The binder covered a mostly helical patch near the C-terminus of a serine/threonine protein kinase from unclassified Theionarchaea. The binder itself was a 63-residue minibinder. All structures and changes in binding described here came from computation, and none was measured.

Target sequence: MTPDIYDVLNYPQRKKNKELEHVFDNLGVELIPFGEKKIFGVPVLGKGWSSIVIYGMFRGKKAAVKIQRADSHRISLKREASFLRIVNEHEIGPVLYHEGENFLIMEYLEGIPIRETVIEKKHIISFFEQCNVLDLLKIDHSQIQGGKHLIVGEKCWIIDFEKAGYRTPRNVSSLISELFLKKTAFARELKARFCIDKDYLIAAIRQYKHCFDGKVILDALQW

Starting binder: SNEEVKERLRRFARRVHKANPSYRRAVRVAQGLVEYGEFDTARKLLRKLESGALKLKYADPDD

Modelled complex:
Amino acid sequence: MTPDIYDVLNYPQRKKNKELEHVFDNLGVELIPFGEKKIFGVPVLGKGWSSIVIYGMFRGKKAAVKIQRADSHRISLKREASFLRIVNEHEIGPVLYHEGENFLIMEYLEGIPIRETVIEKKHIISFFEQCNVLDLLKIDHSQIQGGKHLIVGEKCWIIDFEKAGYRTPRNVSSLISELFLKKTAFARELKARFCIDKDYLIAAIRQYKHCFDGKVILDALQW
Amino acid sequence: SNEEVKERLRRFARRVHKANPSYRRAVRVAQGLVEYGEFDTARKLLRKLESGALKLKYADPDD
């Protein structure tokens, strides 16, 4: 039996989803088997706990279609869409093209997680500025640590807003800790490369938490 | 004491040469910490400033 991209729409059940196929057809979504993950032998972009991500075309644009898994009862896609609409006004995150009942159509990102590529000062500045905007909006992403949601390509993207919320924001502090203060080989290399004084940077972070003025962080980085 | 930190910081700030913008920036961070009541953090930063242990670039690139 030849693998069919439309067999993945009810994952983890291998069966067609005629209702969703009809919705995609009406919206002008073309799903394309592509990616480094596989579902039932079909290449896809991603396979996670609550959703799958499938490459496609949406009205002439490359797209990532994020579809809730059939065995998931979470509302995380609604949360993600809600925050994406807000942060997209500030050029943060993948552009949300369309929100469906159990799927999102988003900008396809051609990039690599920050810890998996060689990064430059310009990439750090971009993520820092985006995190500062999120802090000023009082939006806490909550998943900056680890760097897997920091994507480097032609642009720098912060992804995966499904656990974001309005609370005391820690985006800048989480970013700076991950890049320069953690006891990882990645952070130690960056700290050495940019000649970072740990105590000065920690002091700047503590002041930043009171004022949310990014200048204090840039001064401690000596940028 | 917290008042001692304020006075030591004031004295150090008077000694920082105007051509040393990296030291002035670090002093401003310490002053801000004092203004926000973060005296322990301000004291630690000030101690590193006074001892010369802070890793600062001396050169003033394009102020």
């Amino acid at each position: 039996m030849t693998p069919d991209i439309y067999d993945v729409l009810n994952y983890p059940q291998r069966k067609k989803n005629k209702e969703l196929e009809h919705v995609f057809d009406n919206l002008g979504v073309e799903l394309i088997p592509f990616g480094e993950k596989k579902i039932f032998g079909v290449p896809v972009l991603g396979k996670g706990w609550s959703s799958i991500v499938i490459y496609g075309m949406f009205r002439g644009k490359k797209a990532a279609v994020k579809i809730q898994r059939a065995d998931s009862h979470r509302i995380s896609l609604k949360r993600e869409a809600s925050f994406l609409r807000i942060v997209n006004e500030h050029e943060i995150g993948p552009v949300l093209y369309h929100e469906g009942e159990n799927f999102l159509i988003m900008e396809y990102l051609e990039g690599i997680p920050i810890r998996e590529t060689v990064i430059e000062k310009k990439h750090i500045i971009s993520f820092f500025e985006q995190c500062n905007v999120l802090d000023l909006l009082k939006i806490d992403h909550s998943q900056i640590q680890g760097g897997k949601h920091l994507i480097v390509g032609e642009k720098c993207w912060i992804i995966d807003f499904e656990k974001a919320g309005y609370r005391t924001p820690r985006n800048v502090s989480s970013l700076i800790s991950e890049l320069f203060l953690k006891k990882t080989a990645f952070a130690r290399e960056l700290k050495a490369r940019f000649c970072i004084d740990k105590d000065y940077l920690i002091a700047a972070i503590r002041q930043y938490k009171h004022c949310f003025d990014g200048k204090v962080i840039l001064d401690a980085l000596q940028w | 004491s917290n008042e001692e930190v304020k006075e030591r910081l004031r004295r150090f700030a008077r000694r920082v040469h105007k051509a040393n913008p990296s030291y002035r920036r670090a002093v401003r961070v310490a002053q801000g910490l004092v203004e926000y009541g973060e005296f322990d953090t301000a004291r630690k930063l000030l101690r590193k400033l006074e001892s010369g242990a802070l890793k600062l670039k001396y050169a003033d690139p394009d102020d």

The patch ran from F194 to W223, so residues in that range are always the target's. Y200 and A203 lay at its centre, bordered by acidic D197, D199 and D219 and by R206, Q207 and H210. The binder met it with helices 2 and 3 and a C-terminal loop. Each trial modified the best design so far, called the reference, which was initially the starting binder.

## Trial 1: K48N/L56T

The binder's K48, in helix 3, formed salt bridges with D197 and D199, while loop residue L56 rested against Y200. The variant ranked far worse than the reference and could not be placed reliably on the target. Lost charge pairing or reduced hydrophobic contact could have been responsible.

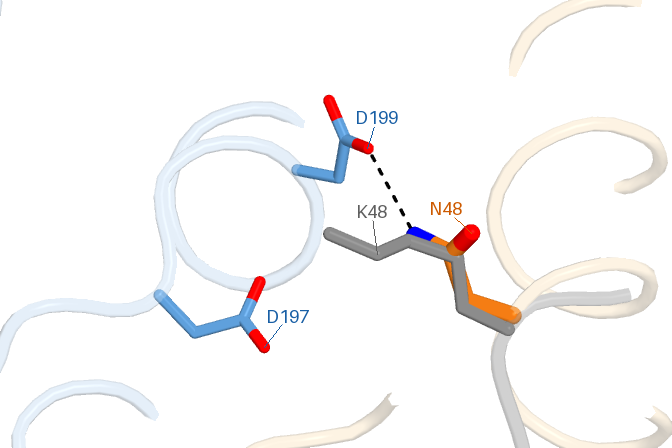
K48N beside target D197 and D199, with the old side chain gray, the new one orange and target residues blue. Dashes in these pictures mark polar contacts in a single prediction; some don't hold up in repeat predictions, and the text doesn't count them.

## Trial 2: A26F/L56N

A26, in helix 2, lay against Y200 and hydrogen-bonded to it through the backbone, and L56 touched the same tyrosine. These substitutions were predicted to be very harmful. No dependable complex emerged, perhaps because phenylalanine crowded Y200 or asparagine suited its ring poorly.

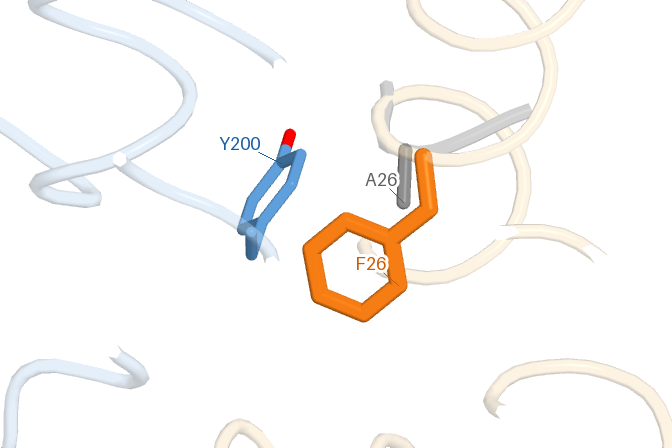
A26F beside target Y200.

## Trial 3: A26L/L33Q

A26 adjoined Y200, and L33, two turns along helix 2, contacted A203, R206 and Q207. The variant scored far below the reference, with no convincing binding mode. Leucine may have been too large at position 26, or glutamine too polar to cover A203.

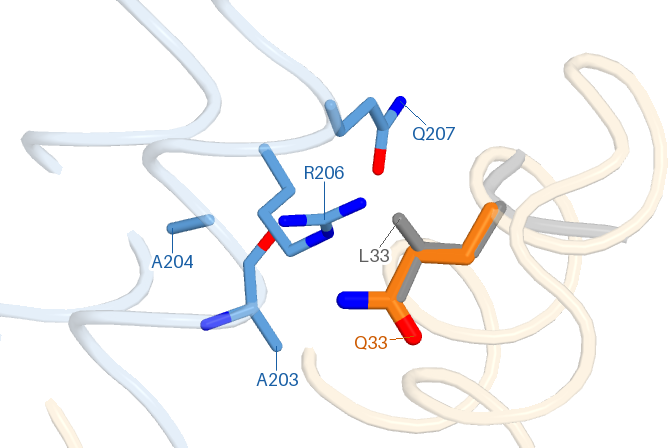
L33Q, overlaid on the earlier pose, with target A203, A204, R206 and Q207.

## Trial 4: R25M/A26F

In helix 2, R25 leaned on D219 and A26 on Y200. Replacing both gave a much worse ranking and an uncertain placement. The recurrence of A26F suggested crowding, although removing a positive charge near D219 could also have mattered.

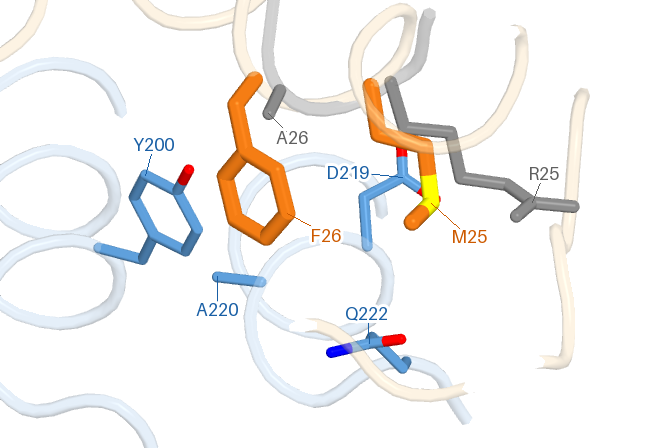
R25M/A26F with target Y200, D219, A220 and Q222.

## Trial 5: R25N/L56F

This trial altered the binder's R25, next to D219, and L56, next to Y200. The pair was predicted to be harmless but brought no gain, so the reference stood. N25 still touched D219, and F56 reached both Y200 and Q222, although binder K55 lost its contacts with D197 and Q222. An aromatic ring apparently could stand in for leucine here.

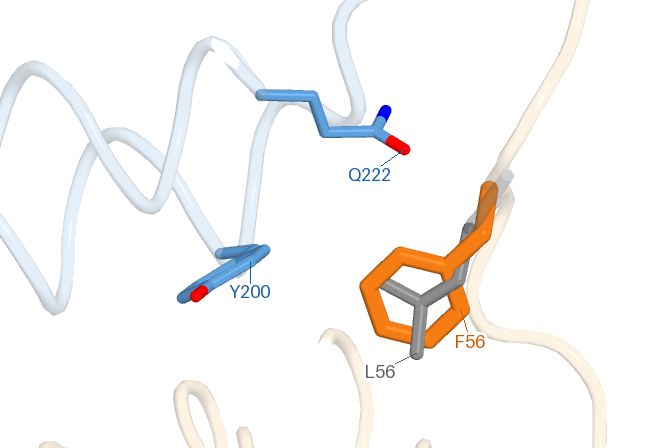
L56F with target Y200 and Q222.

## Trial 6: L33W/K44R

L33 sat among A203, R206 and Q207, and K44, in helix 3, touched D199. The design ranked far worse, and its interface could not be modelled with confidence. Since arginine preserved the charge, tryptophan's bulk was the likelier cause, though it was not tested alone.

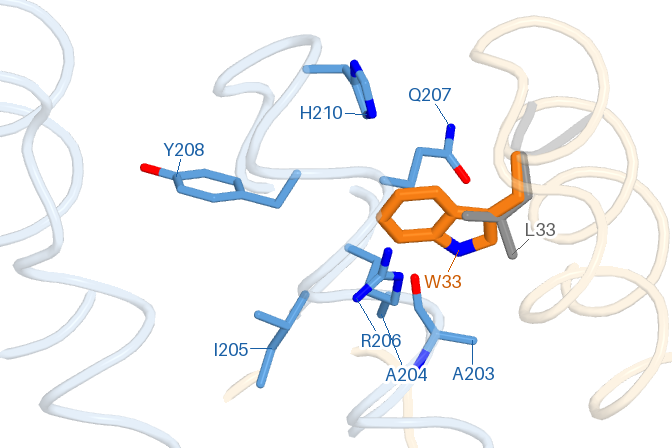
L33W, overlaid on the earlier pose, with target residues including A203, R206, Q207 and H210.

## Trial 7: L54F/L56K

Both leucines in the binder's C-terminal loop contacted Y200, and L54 also met D197. Their replacement was predicted to be strongly harmful and left no reliable pose. A larger ring or a new charge may have disturbed the nonpolar cover over Y200.

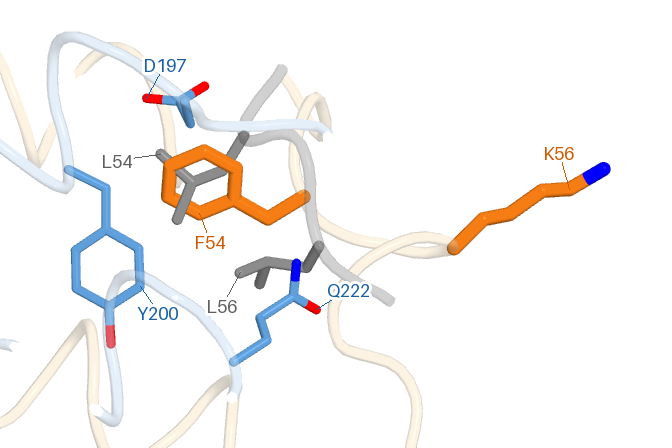
L54F/L56K with target D197, Y200 and Q222.

## Trial 8: R25N/A26G

R25, against D219, was shortened, and A26, against Y200, lost its methyl group. This variant scored below the reference. N25 retained the D219 contact and G26 the backbone hydrogen bond, but neither G26 nor L56 now nestled against Y200. Because R25N had been tolerated in trial 5, the missing methyl or glycine's weak helix propensity seemed the more plausible cause.

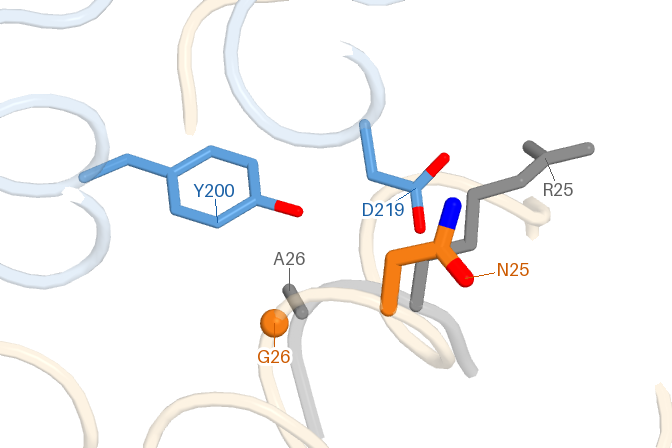
R25N/A26G with target Y200 and D219.

## Trial 9: R15E/V29I

R15, in helix 1, had no consistent target contact, whereas V29, in helix 2, lay over Y200 and A203. The variant ranked better and became the reference. I29 kept both contacts and added A204 and V216, while binder L45 drew away from A203. The extra carbon probably filled hydrophobic space, although a contribution from R15E could not be excluded.

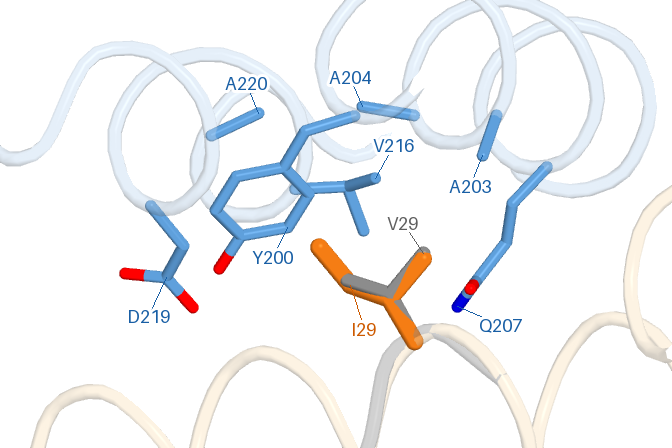
V29I with target residues including Y200, A203, A204 and V216.

## Trial 10: I29L/L54A

I29 contacted Y200, A203, A204 and V216, and L54 spanned D197 and Y200. The result fell far below the new reference. L29 reached Q207 instead of V216, A54 made no lasting contact, and the A26–Y200 hydrogen bond and K44–D199 salt bridge disappeared. Altered branching, the shortened loop side chain or both may have shifted the binder's seating.

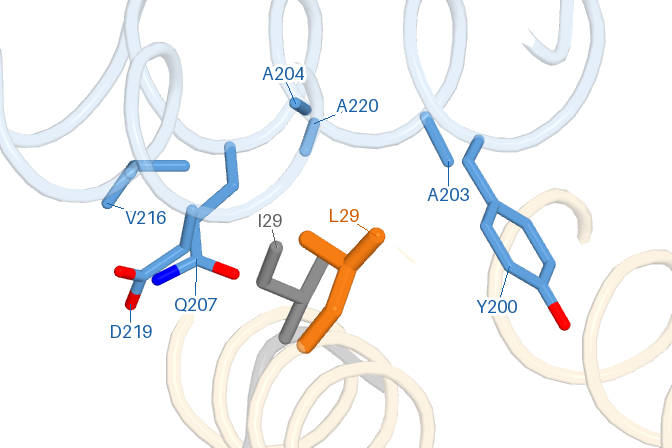
I29L with target residues including Y200, A204, Q207 and V216.

## Trial 11: R28L/L33F

Within helix 2, R28 only grazed Q207, while L33 engaged A203, R206 and Q207. The substitutions were predicted to be severely harmful, and no trustworthy complex resulted. Together with trial 6, this suggested limited room for an aromatic ring at position 33, although R28L remained a possible cause.

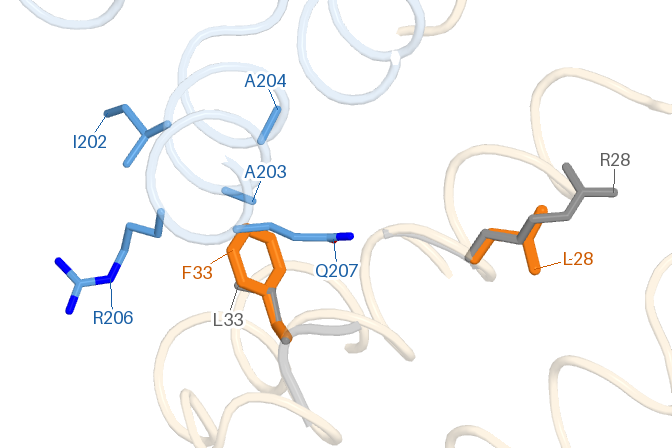
R28L/L33F, overlaid on the earlier pose, with target I202, A203, A204, R206 and Q207.

## Trial 12: A26M/E38L

A26 abutted Y200, and E38, in the loop between helices 2 and 3, hydrogen-bonded to H210. This design ranked much worse, with its position on the target unresolved. Leucine's side chain could not supply that hydrogen bond, and methionine may have overfilled the space beside Y200.

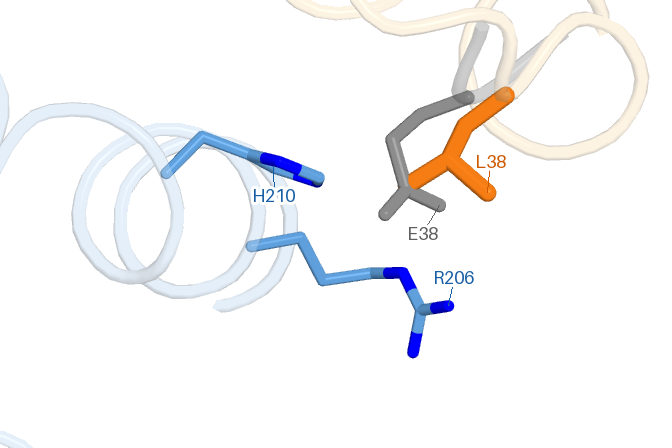
E38L, overlaid on the earlier pose, with target R206 and H210.

## Trial 13: K18R/L49M

Neither K18 in helix 1 nor L49 in helix 3 touched the target consistently. The pair was predicted to be helpful and was carried forward. The new residues also stayed off the interface. Elsewhere, binder R25 gained a salt bridge with D219, K48 settled against D197 and L56 against Q222, while K55 lost its backbone hydrogen bonds to the target. The effect was presumably indirect.

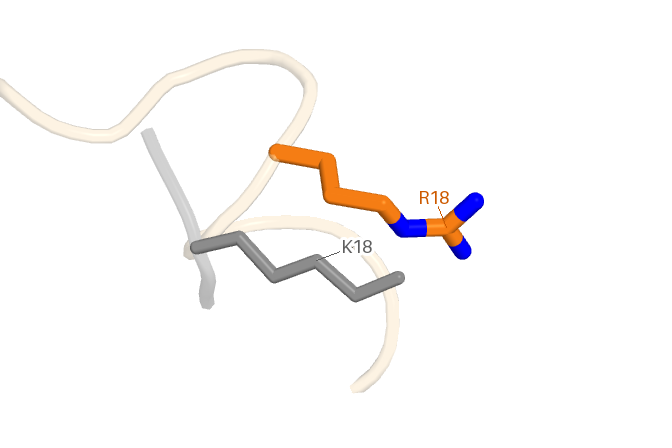
K18R, with no target residue near enough to draw.

## Trial 14: T41L/L54F

T41, in helix 3, touched A203 and R206 and hydrogen-bonded to the latter, while L54 lay against D197 and Y200. The variant scored far below the reference. L41 still touched R206 but lost the hydrogen bond and the A203 contact, whereas F54 kept both partners. This pointed toward T41L, but binder Y58 also lost a backbone hydrogen bond to Q222, so F54 may have disturbed the loop.

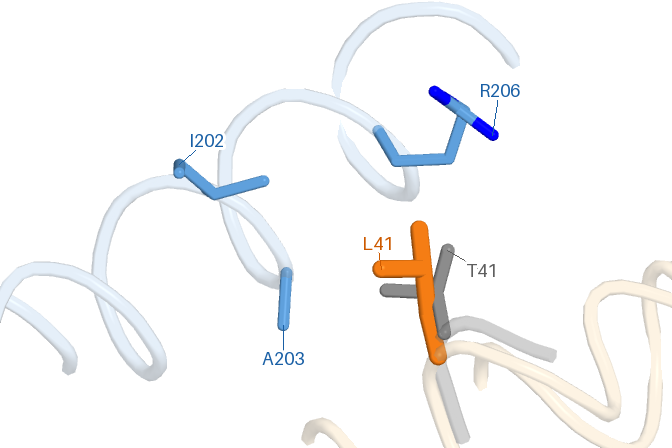
T41L with target I202, A203 and R206.

## Trial 15: E7A/H17L

E7 and H17 both lay in helix 1, without persistent target contacts. The design ranked better and replaced the reference. A7 and L17 did not engage the target either. Binder K57 gained a hydrogen bond to the L221 backbone, while the R25–D219 salt bridge and the E38–H210 and L56–Y200 packing were lost. These contacts did not explain the improvement.

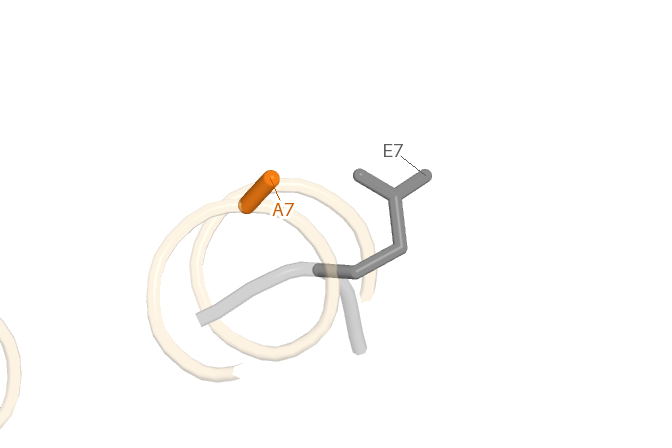
E7A, with the old binder overlaid on the new pose and no target residue near enough to draw.

## The resulting design

The best design overall came from trial 15 and carried E7A/R15E/H17L/K18R/V29I/L49M. It ranked far better than the starting binder, and its interface was predicted with confidence. Of its substitutions, only V29I contacted the target steadily.

Final binder: SNEEVKARLRRFAREVLRANPSYRRAVRIAQGLVEYGEFDTARKLLRKMESGALKLKYADPDD

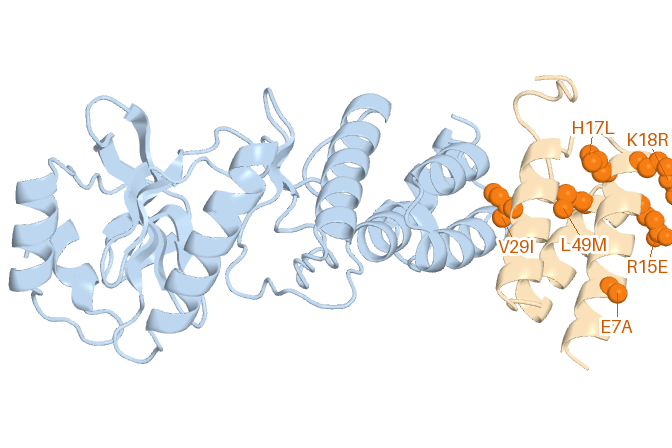
The final complex, with the target pale blue, the binder pale orange and side chains that differ from the start as orange spheres.

Because substitutions always came in pairs, preferences at single positions remained inferences. The predictions favored a closely fitted hydrophobic centre over the target's Y200, A203 and A204: alanine at binder position 26, isoleucine at 29, and leucine at 33 and 54. At position 56, leucine or phenylalanine appeared acceptable. Around this centre they favored complementary polar groups, with K44 and K48 facing the acidic D197 and D199 edge, E38 pairing with R206 and H210, and T41 hydrogen-bonding to R206.

The predictions disfavored designs with bulky residues or glycine at 26, aromatic residues or glutamine at 33, alanine or phenylalanine at 54, or polar residues at 56, as well as those that removed the hydrogen bonds or salt bridges at 38, 41 or 48. Overall, they favored preserving the polar rim, enlarging the centre only modestly at position 29, and seeking further gains at positions away from the interface.